Student: The target site has a single aromatic residue, a phenylalanine among helical leucines, serines and charged side chains. How does a nanobody fit against it?

The target is a DUF4890 domain-containing protein from Bacteroidales: MTVLCSLPMSAQKRGQRLSPEEMVNKKVEQLDKVLTLTDSQEKSVRSLYTDFYSKAIKREERKAKLDELNKSIEALLTDEQKKAFTEWNSKKAERASKRKQ

The starting nanobody is: DVQLVESGGGLVQPGGSLRLSCAASGRTSSSNLMGWFRQAPGKEREFVVAILVDRIFNDAVSLEGRFTISRDNAKNTVYLQINSLRPEDTAVYYCASKQGFGFDPDRIREQMDYWGQGTLVTVSS

Modelled complex:
């Protein structure tokens, strides 16, 4: 008997999982809290996240693809916002590293 | 693959205006950096302006604000509005795009993946 160990991410909403659209909304809200995006910046950031989450990404490529996305986001920001963005991402990486230990 | 087709070039009088179009097709994305370059006779290709979503990259001081980029996402088309045309604006104008995410804003030309064939703008009295 073949055992199916995992289920793919569904486009349909489930109580335990965010849709691509819901993930985009979450990411945009998180970023706005840290950076105080203008309306124009928010629309642009939303467009970038929407494109990013519309594509399947291999597990081994996820970090590199996320780094590329962050460079595109940085290109939309003021110098002051770029500093805050870099600091925020550095703190997230530190917490993730500590949690694995 | 991405194909870029420029149009709108032609002969124009000094002080006139011209709108160039660049229609993109194939594997396009709203996340692609798109831009305009030009090459005058005997000169190297130079950067004019680029756009990432709504963010514009140019040296407005050196071009005196006479060049305006815009985009129509529904048509996958980028435009270059050129106002107050001068004889030194005579050049072949090229559309270019970069696939995917990420780029260095200080090295935009070197990072473009696709180029159109160009459209000639001639400014003469």
């Amino acid at each position: 008997m073949t055992v199916l160990c995992s289920l793919p991410m569904s486009a349909q909403k489930r109580g335990q999982r965010l849709s691509p659209e819901e993930m985009v909304n979450k990411k945009v809200e998180q970023l706005d809290k840290v950076l105080t995006l203008t309306d124009s910046q928010e629309k642009s950031v939303r467009s970038l996240y929407t494109d990013f989450y519309s594509k399947a990404i291999k597990r081994e490529e996820r970090k590199a693809k996320l780094d590329e996305l962050n460079k595109s986001i940085e290109a939309l920001l003021t110098d002051e916002q770029k500093k805050a963005f870099t600091e925020w991402n550095s703190k997230k990486a530190e917490r993730a590293s500590k949690r694995k230990q | 693959d991405v194909q870029l087709v420029e149009s709108g070039g032609g002969l124009v009088q000094p002080g006139g205006s011209l709108r160039l179009s660049c229609a993109a097709s194939g594997r396009t994305s709203s996340s692609n950096l798109m831009g305009w370059f030009r090459q005058a006779p005997g000169k190297e290709r130079e950067f004019v302006v680029a756009i990432l979503v709504d963010r514009i990259f140019n040296d407005a001081v050196s071009l005196e604000g006479r060049f305006t980029i815009s985009r129509d996402n529904a048509k996958n088309t980028v435009y270059l509005q050129i106002n107050s045309l001068r004889p030194e604006d005579t050049a072949v104008y090229y559309c270019a795009s970069k696939q995917g995410f990420g780029f260095d804003p200080d090295r935009i030309r070197e990072q473009m993946d696709y180029w159109g064939q160009g459209t000639l703008v001639t400014v003469s009295s």

Tutor: Its CDR3 loop sets F101 against that residue, target F52, while CDR1 and CDR2 meet the neighbouring surface. Numbering runs sequentially along each chain, without an antibody scheme. All structures and binding effects here come from evaluating computer-modelled interfaces, not from measurement.

Student: The first mutant changes the binder's CDR2: L to A at position 52, D to E at 54 and F to L at 57. L52 rests on target L76, F57 on target A75, and D54 grazes target S40 and S44. What happens?

Tutor: The predicted effect is strongly negative, with no reliable placement on the target. Shrinking two hydrophobic side chains may leave A75 and L76 poorly covered.

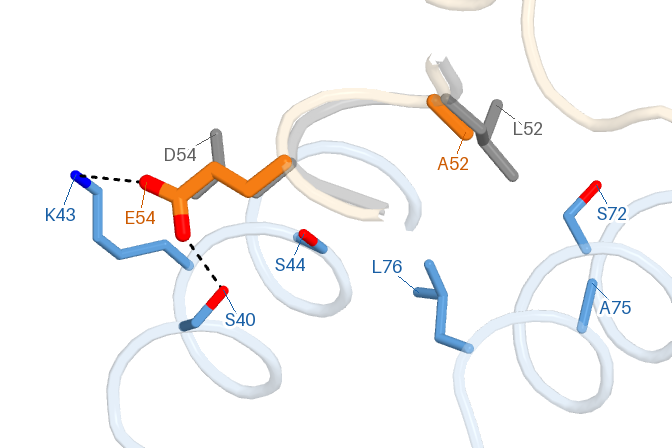
D to E at 54 and L to A at 52 near target K43, S44 and L76, with old side chains gray, new ones orange and target residues blue. Throughout, dashed lines are the polar contacts of just the one model drawn; the text goes by what most predictions agree on, which may be fewer bonds.

Student: What about S to K at position 31, D to W at 54 and G to S at 102? S31 touches target D51, D54 skims target S40 and S44, and G102's backbone hydrogen-bonds to target E68 and S72.

Tutor: This has a large negative predicted effect and yields no trustworthy pose. Lysine could complement D51, but the other edits may crowd the interface.

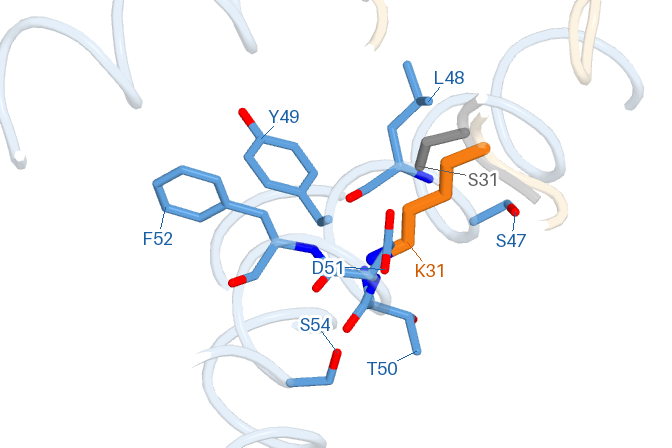
S to K at 31 beside target S47, D51 and F52.

Student: Take S to I at position 30, L to S at 52 and F to Y at 101. S30 brushes target S47, L52 meets target L76, and F101 nestles among target L48, D51, F52, E68, L69 and S72.

Tutor: The prediction is sharply negative, and the binding geometry is uncertain. Both serine and tyrosine bring hydroxyls to hydrophobic contacts, which may be costly.

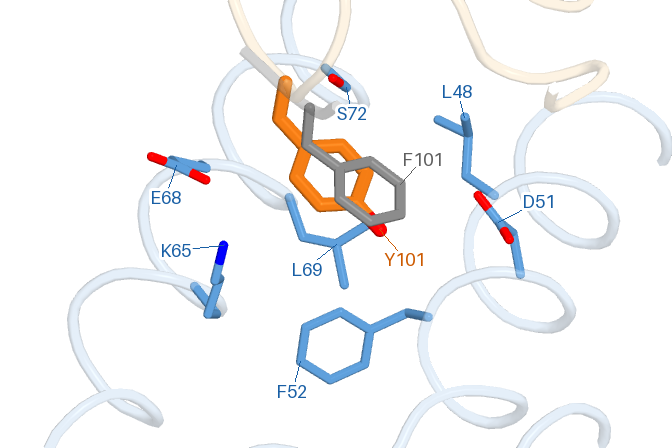
F to Y at 101 among target L48, F52 and L69.

Student: And S to G at position 30, D to S at 106 and R to P at 109? S30 just reaches target S47, while the other two, in CDR3, have no lasting target contact.

Tutor: The predicted effect is positive, so this becomes the running best. None of the new residues holds a steady contact. Glycine and proline might alter the loops' preferred shapes, but the contacts don't explain the gain.

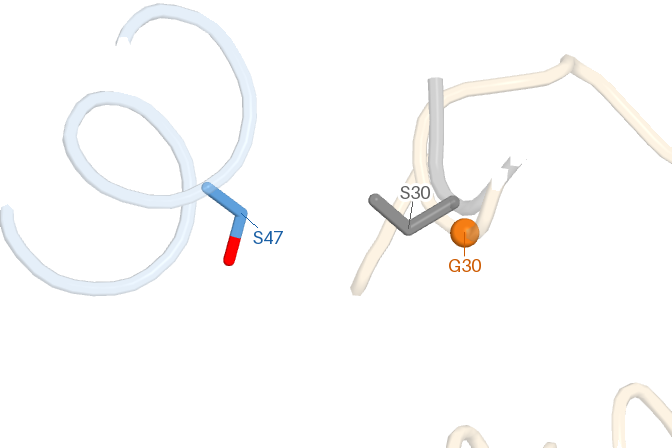
S to G at 30 near target S47.

Student: On that background, consider D to T at position 54, F to Y at 101 and S back to D at 106. D54 now forms a salt bridge with target K43, F101 occupies the patch around target F52, and S106 has no steady partner.

Tutor: Here the predicted effect is heavily negative, without a dependable pose. Threonine cannot keep the charge pair, and tyrosine's hydroxyl may fit the patch poorly.

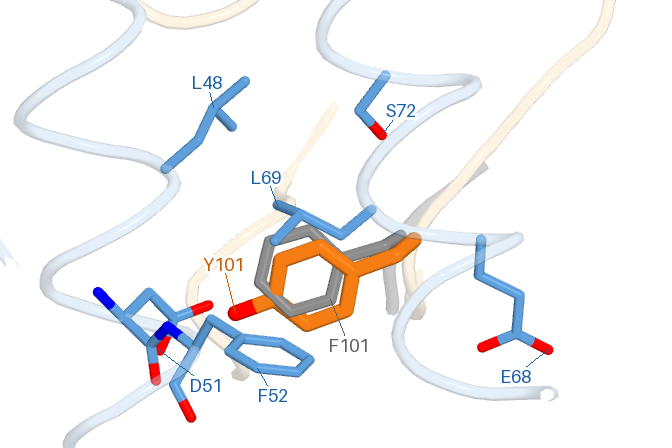
F to Y at 101 with target L48, F52, E68 and L69.

Student: What of L to A at position 33 in CDR1 and N to K at 58 in CDR2? Neither old residue steadily touches the target.

Tutor: Their predicted effect is positive, and both join the running best. Neither new residue makes steady contact, but CDR3's contacts shift. Binder D104 gains packing and a salt bridge with target K71, while binder F103 trades packing on target A75 for a backbone hydrogen bond to target S72. The pair may help indirectly by letting that loop settle differently.

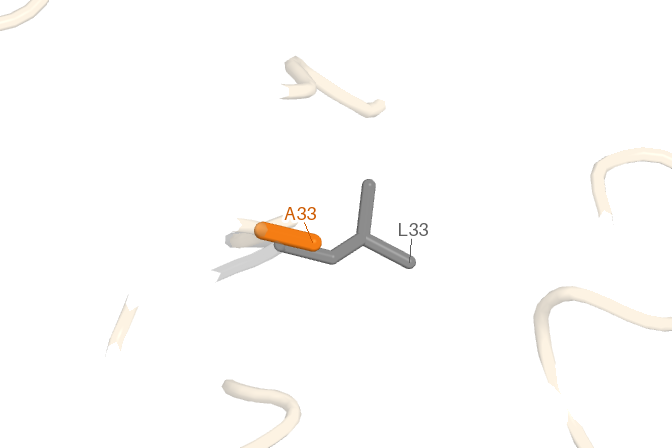
L to A at 33, with no target residue near enough to draw.

Student: Suppose we take L to M at position 52 and D to A at 54. L52 lies against target L76, and D54 pairs with target K43.

Tutor: The predicted effect is strongly negative, and no clear pose emerges. Methionine stays hydrophobic, so the lost charge is a plausible culprit, though leucine's shape may matter too.

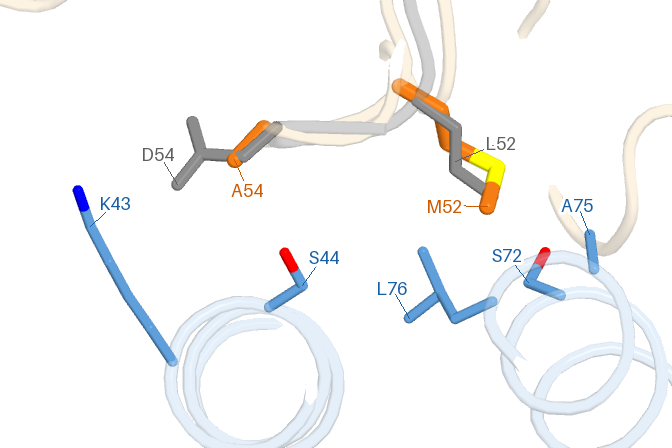
L to M at 52 and D to A at 54 near target K43 and L76.

Student: How about L to R at position 52, F to I at 103 and P to L at 109? L52 contacts target L76, F103's backbone bonds to target S72, and P109 has no steady contact.

Tutor: A large negative effect is predicted, with the placement unresolved. Arginine puts charge beside a leucine, and the other edits could reshape CDR3.

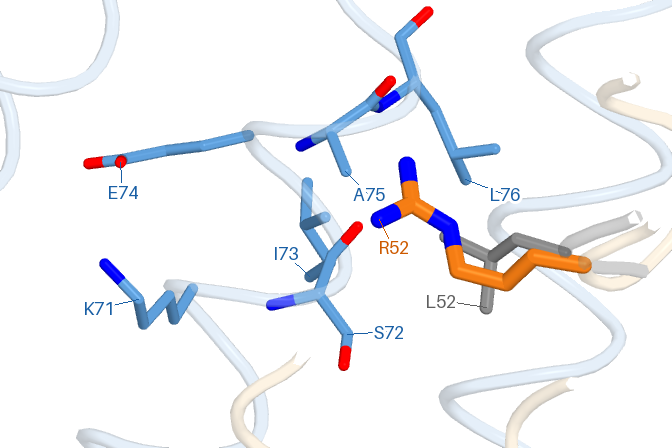
L to R at 52 near target S72, A75 and L76.

Student: Now R to T at position 55, F to I at 101 and G to I at 102. R55 leans on target L76 and hydrogen-bonds to target A75's backbone. F101 sits by target F52, and G102 bonds to target E68 and S72.

Tutor: The prediction turns steeply negative, with no credible pose. Threonine lacks arginine's reach, and adjacent branched isoleucines probably cannot mimic a flat ring followed by glycine.

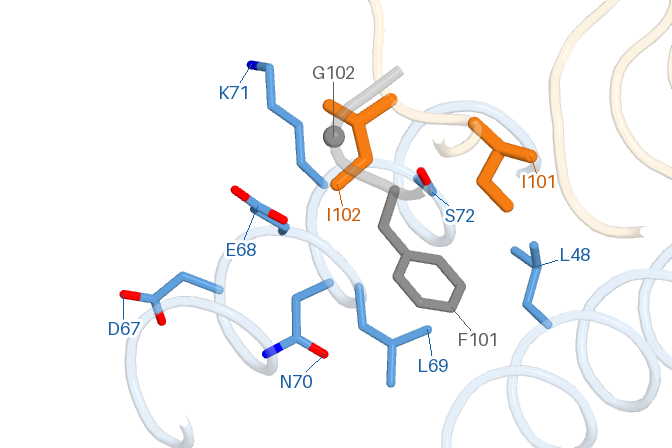
F to I at 101 and G to I at 102 beside target L48, E68, L69 and S72.

Student: What about aromatics: D to Y at position 54, R to W at 55 and F to Y at 57? The originals engage target K43, target A75 and L76, and target A75, respectively.

Tutor: Their predicted effect is strongly negative, leaving the pose in doubt. The extra rings probably cannot replace the salt bridge and arginine's hydrogen bond.

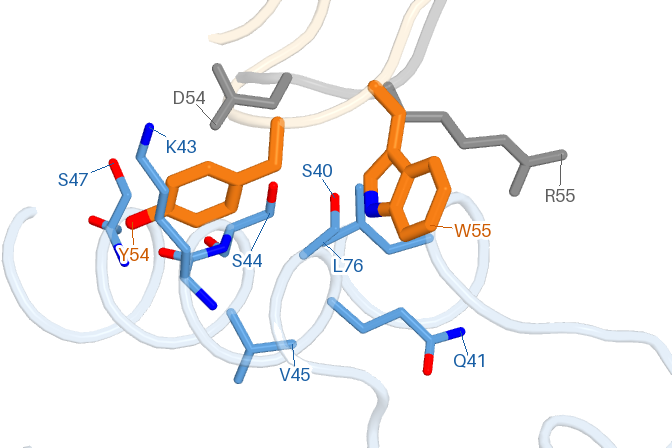
D to Y at 54 and R to W at 55 near target K43, S44 and L76.

Student: Consider V to P at position 53, F to Y at 103 and D to S at 104. V53 fits against target S44 and L48, F103 bonds to target S72, and D104 pairs with target K71.

Tutor: This is heavily negative in the prediction, with no settled placement. Serine gives up the charge pair, and proline may distort CDR2.

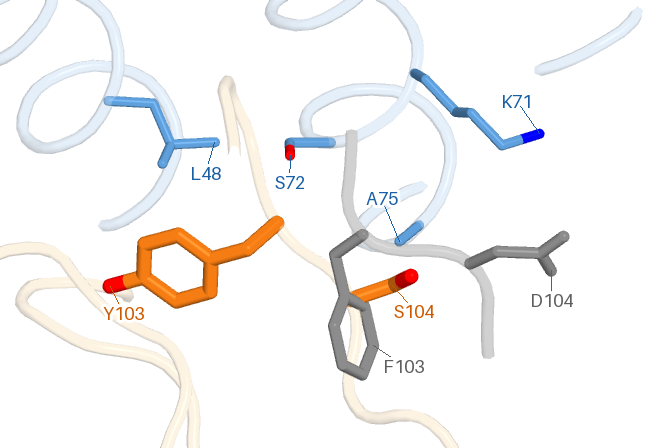
F to Y at 103 and D to S at 104 beside target K71, S72 and A75.

Student: And S to D at position 29 with V to D at 53? S29 now only grazes target D51, and V53 touches target S44 and L48.

Tutor: The predicted effect is sharply negative, and the model finds no convincing pose. One new carboxylate may repel D51, while the other would face hydrophobic L48.

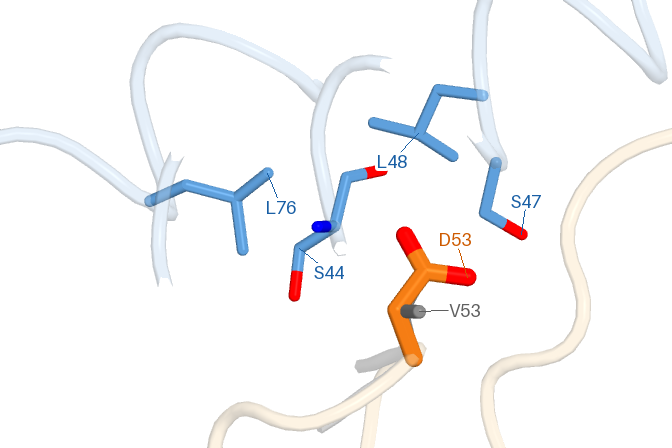
V to D at 53 near target S44, S47 and L48.

Student: What about V to L at position 53, D to E at 54 and R to P at 55? These positions meet target S44 and L48, target K43, and target A75 and L76, respectively.

Tutor: A strongly negative effect is predicted, without a reliable pose. The first two edits preserve chemistry but add length, and proline removes arginine's hydrogen bond while constraining the loop. Any of these could be responsible.

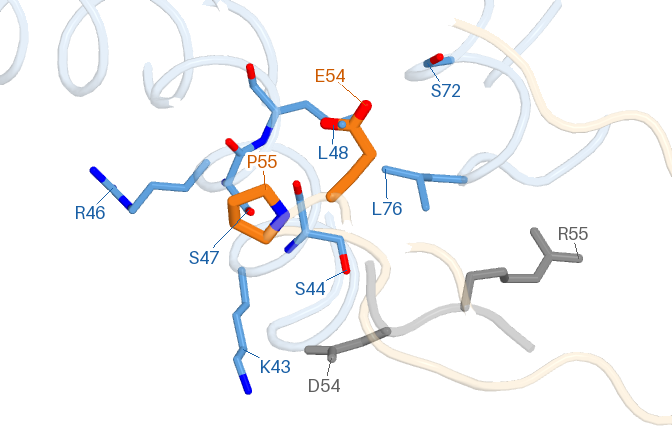
R to P at 55 and D to E at 54 near target K43, S44 and L76.

Student: Take R to N at position 55 and G to S at 102. R55 reaches target A75 and L76, and G102 bonds to target E68 and S72.

Tutor: The predicted effect is large and negative, with the geometry undetermined. Asparagine may be too short, and such close backbone contact may leave no room for serine's side chain.

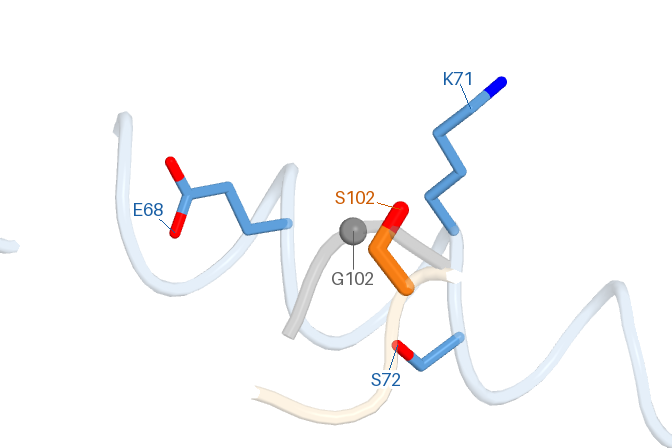
G to S at 102 beside target E68, K71 and S72.

Student: How does V to I at position 53 fare with G to D at 102 and F to V at 103? V53 meets target S44 and L48, G102 bonds to target E68 and S72, and F103 also bonds to S72.

Tutor: It comes out steeply negative in the prediction, lacking a dependable pose. Aspartate would add both bulk and like charge beside E68, which could mask any effect of the isoleucine.

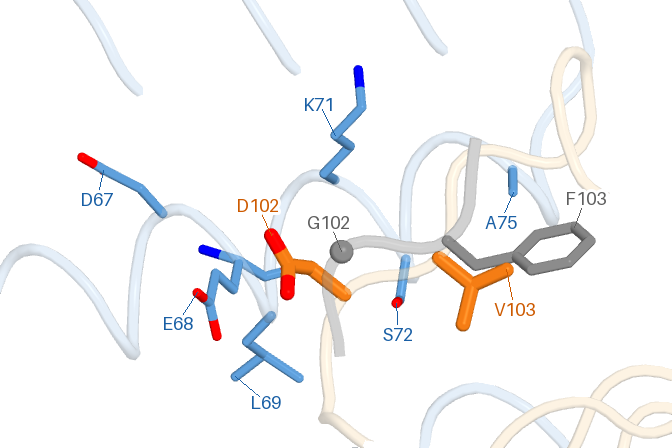
G to D at 102 and F to V at 103 near target E68, S72 and A75.

Student: And S to Y at position 29 with V to H at 53? S29 skims target D51, and V53 rests on target S44 and L48.

Tutor: The predicted effect is strongly negative, with no trustworthy placement. Histidine may be too bulky and polar for valine's spot, though tyrosine could also interfere.

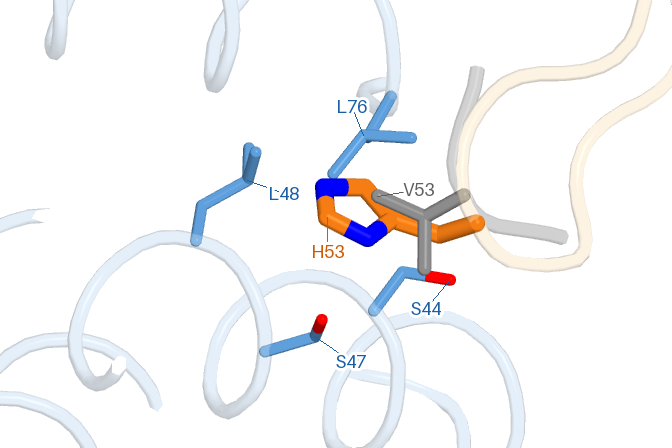
V to H at 53 near target S44, L48 and L76.

Student: Which design is best overall?

Tutor: The one combining S to G at position 30, L to A at 33, N to K at 58, D to S at 106 and R to P at 109. It is predicted to improve on the start, with moderate confidence in its interface: DVQLVESGGGLVQPGGSLRLSCAASGRTSGSNAMGWFRQAPGKEREFVVAILVDRIFKDAVSLEGRFTISRDNAKNTVYLQINSLRPEDTAVYYCASKQGFGFDPSRIPEQMDYWGQGTLVTVSS

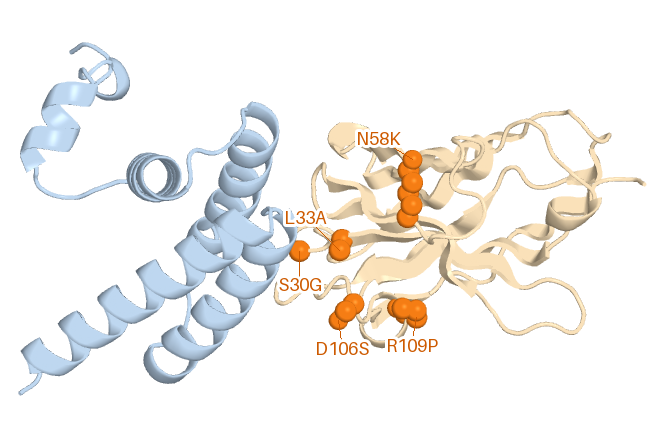
The whole final complex, with the target pale blue, the binder pale orange and side chains that differ from the start as orange spheres.

Student: So what does this target want from a binder?

Tutor: The predictions favor phenylalanine at binder position 101 against target L48, F52 and L69, followed by glycine at 102, whose backbone bonds to target E68 and S72. Binder F103 adds another backbone bond to S72. Aspartates at binder positions 54 and 104 pair with target K43 and K71. Compact, hydrophobic binder V53 covers target L48, and binder N32 hydrogen-bonds to target D51. Binder L52, F57, P105 and the long R55 cover target A75 and L76.

The predictions argue against adding bulk at 102, putting polar groups into the hydrophobic contacts or removing the charge pairs. Every mutant combines edits, so these individual preferences remain inferences. Both predicted gains come from positions with little or no direct target contact.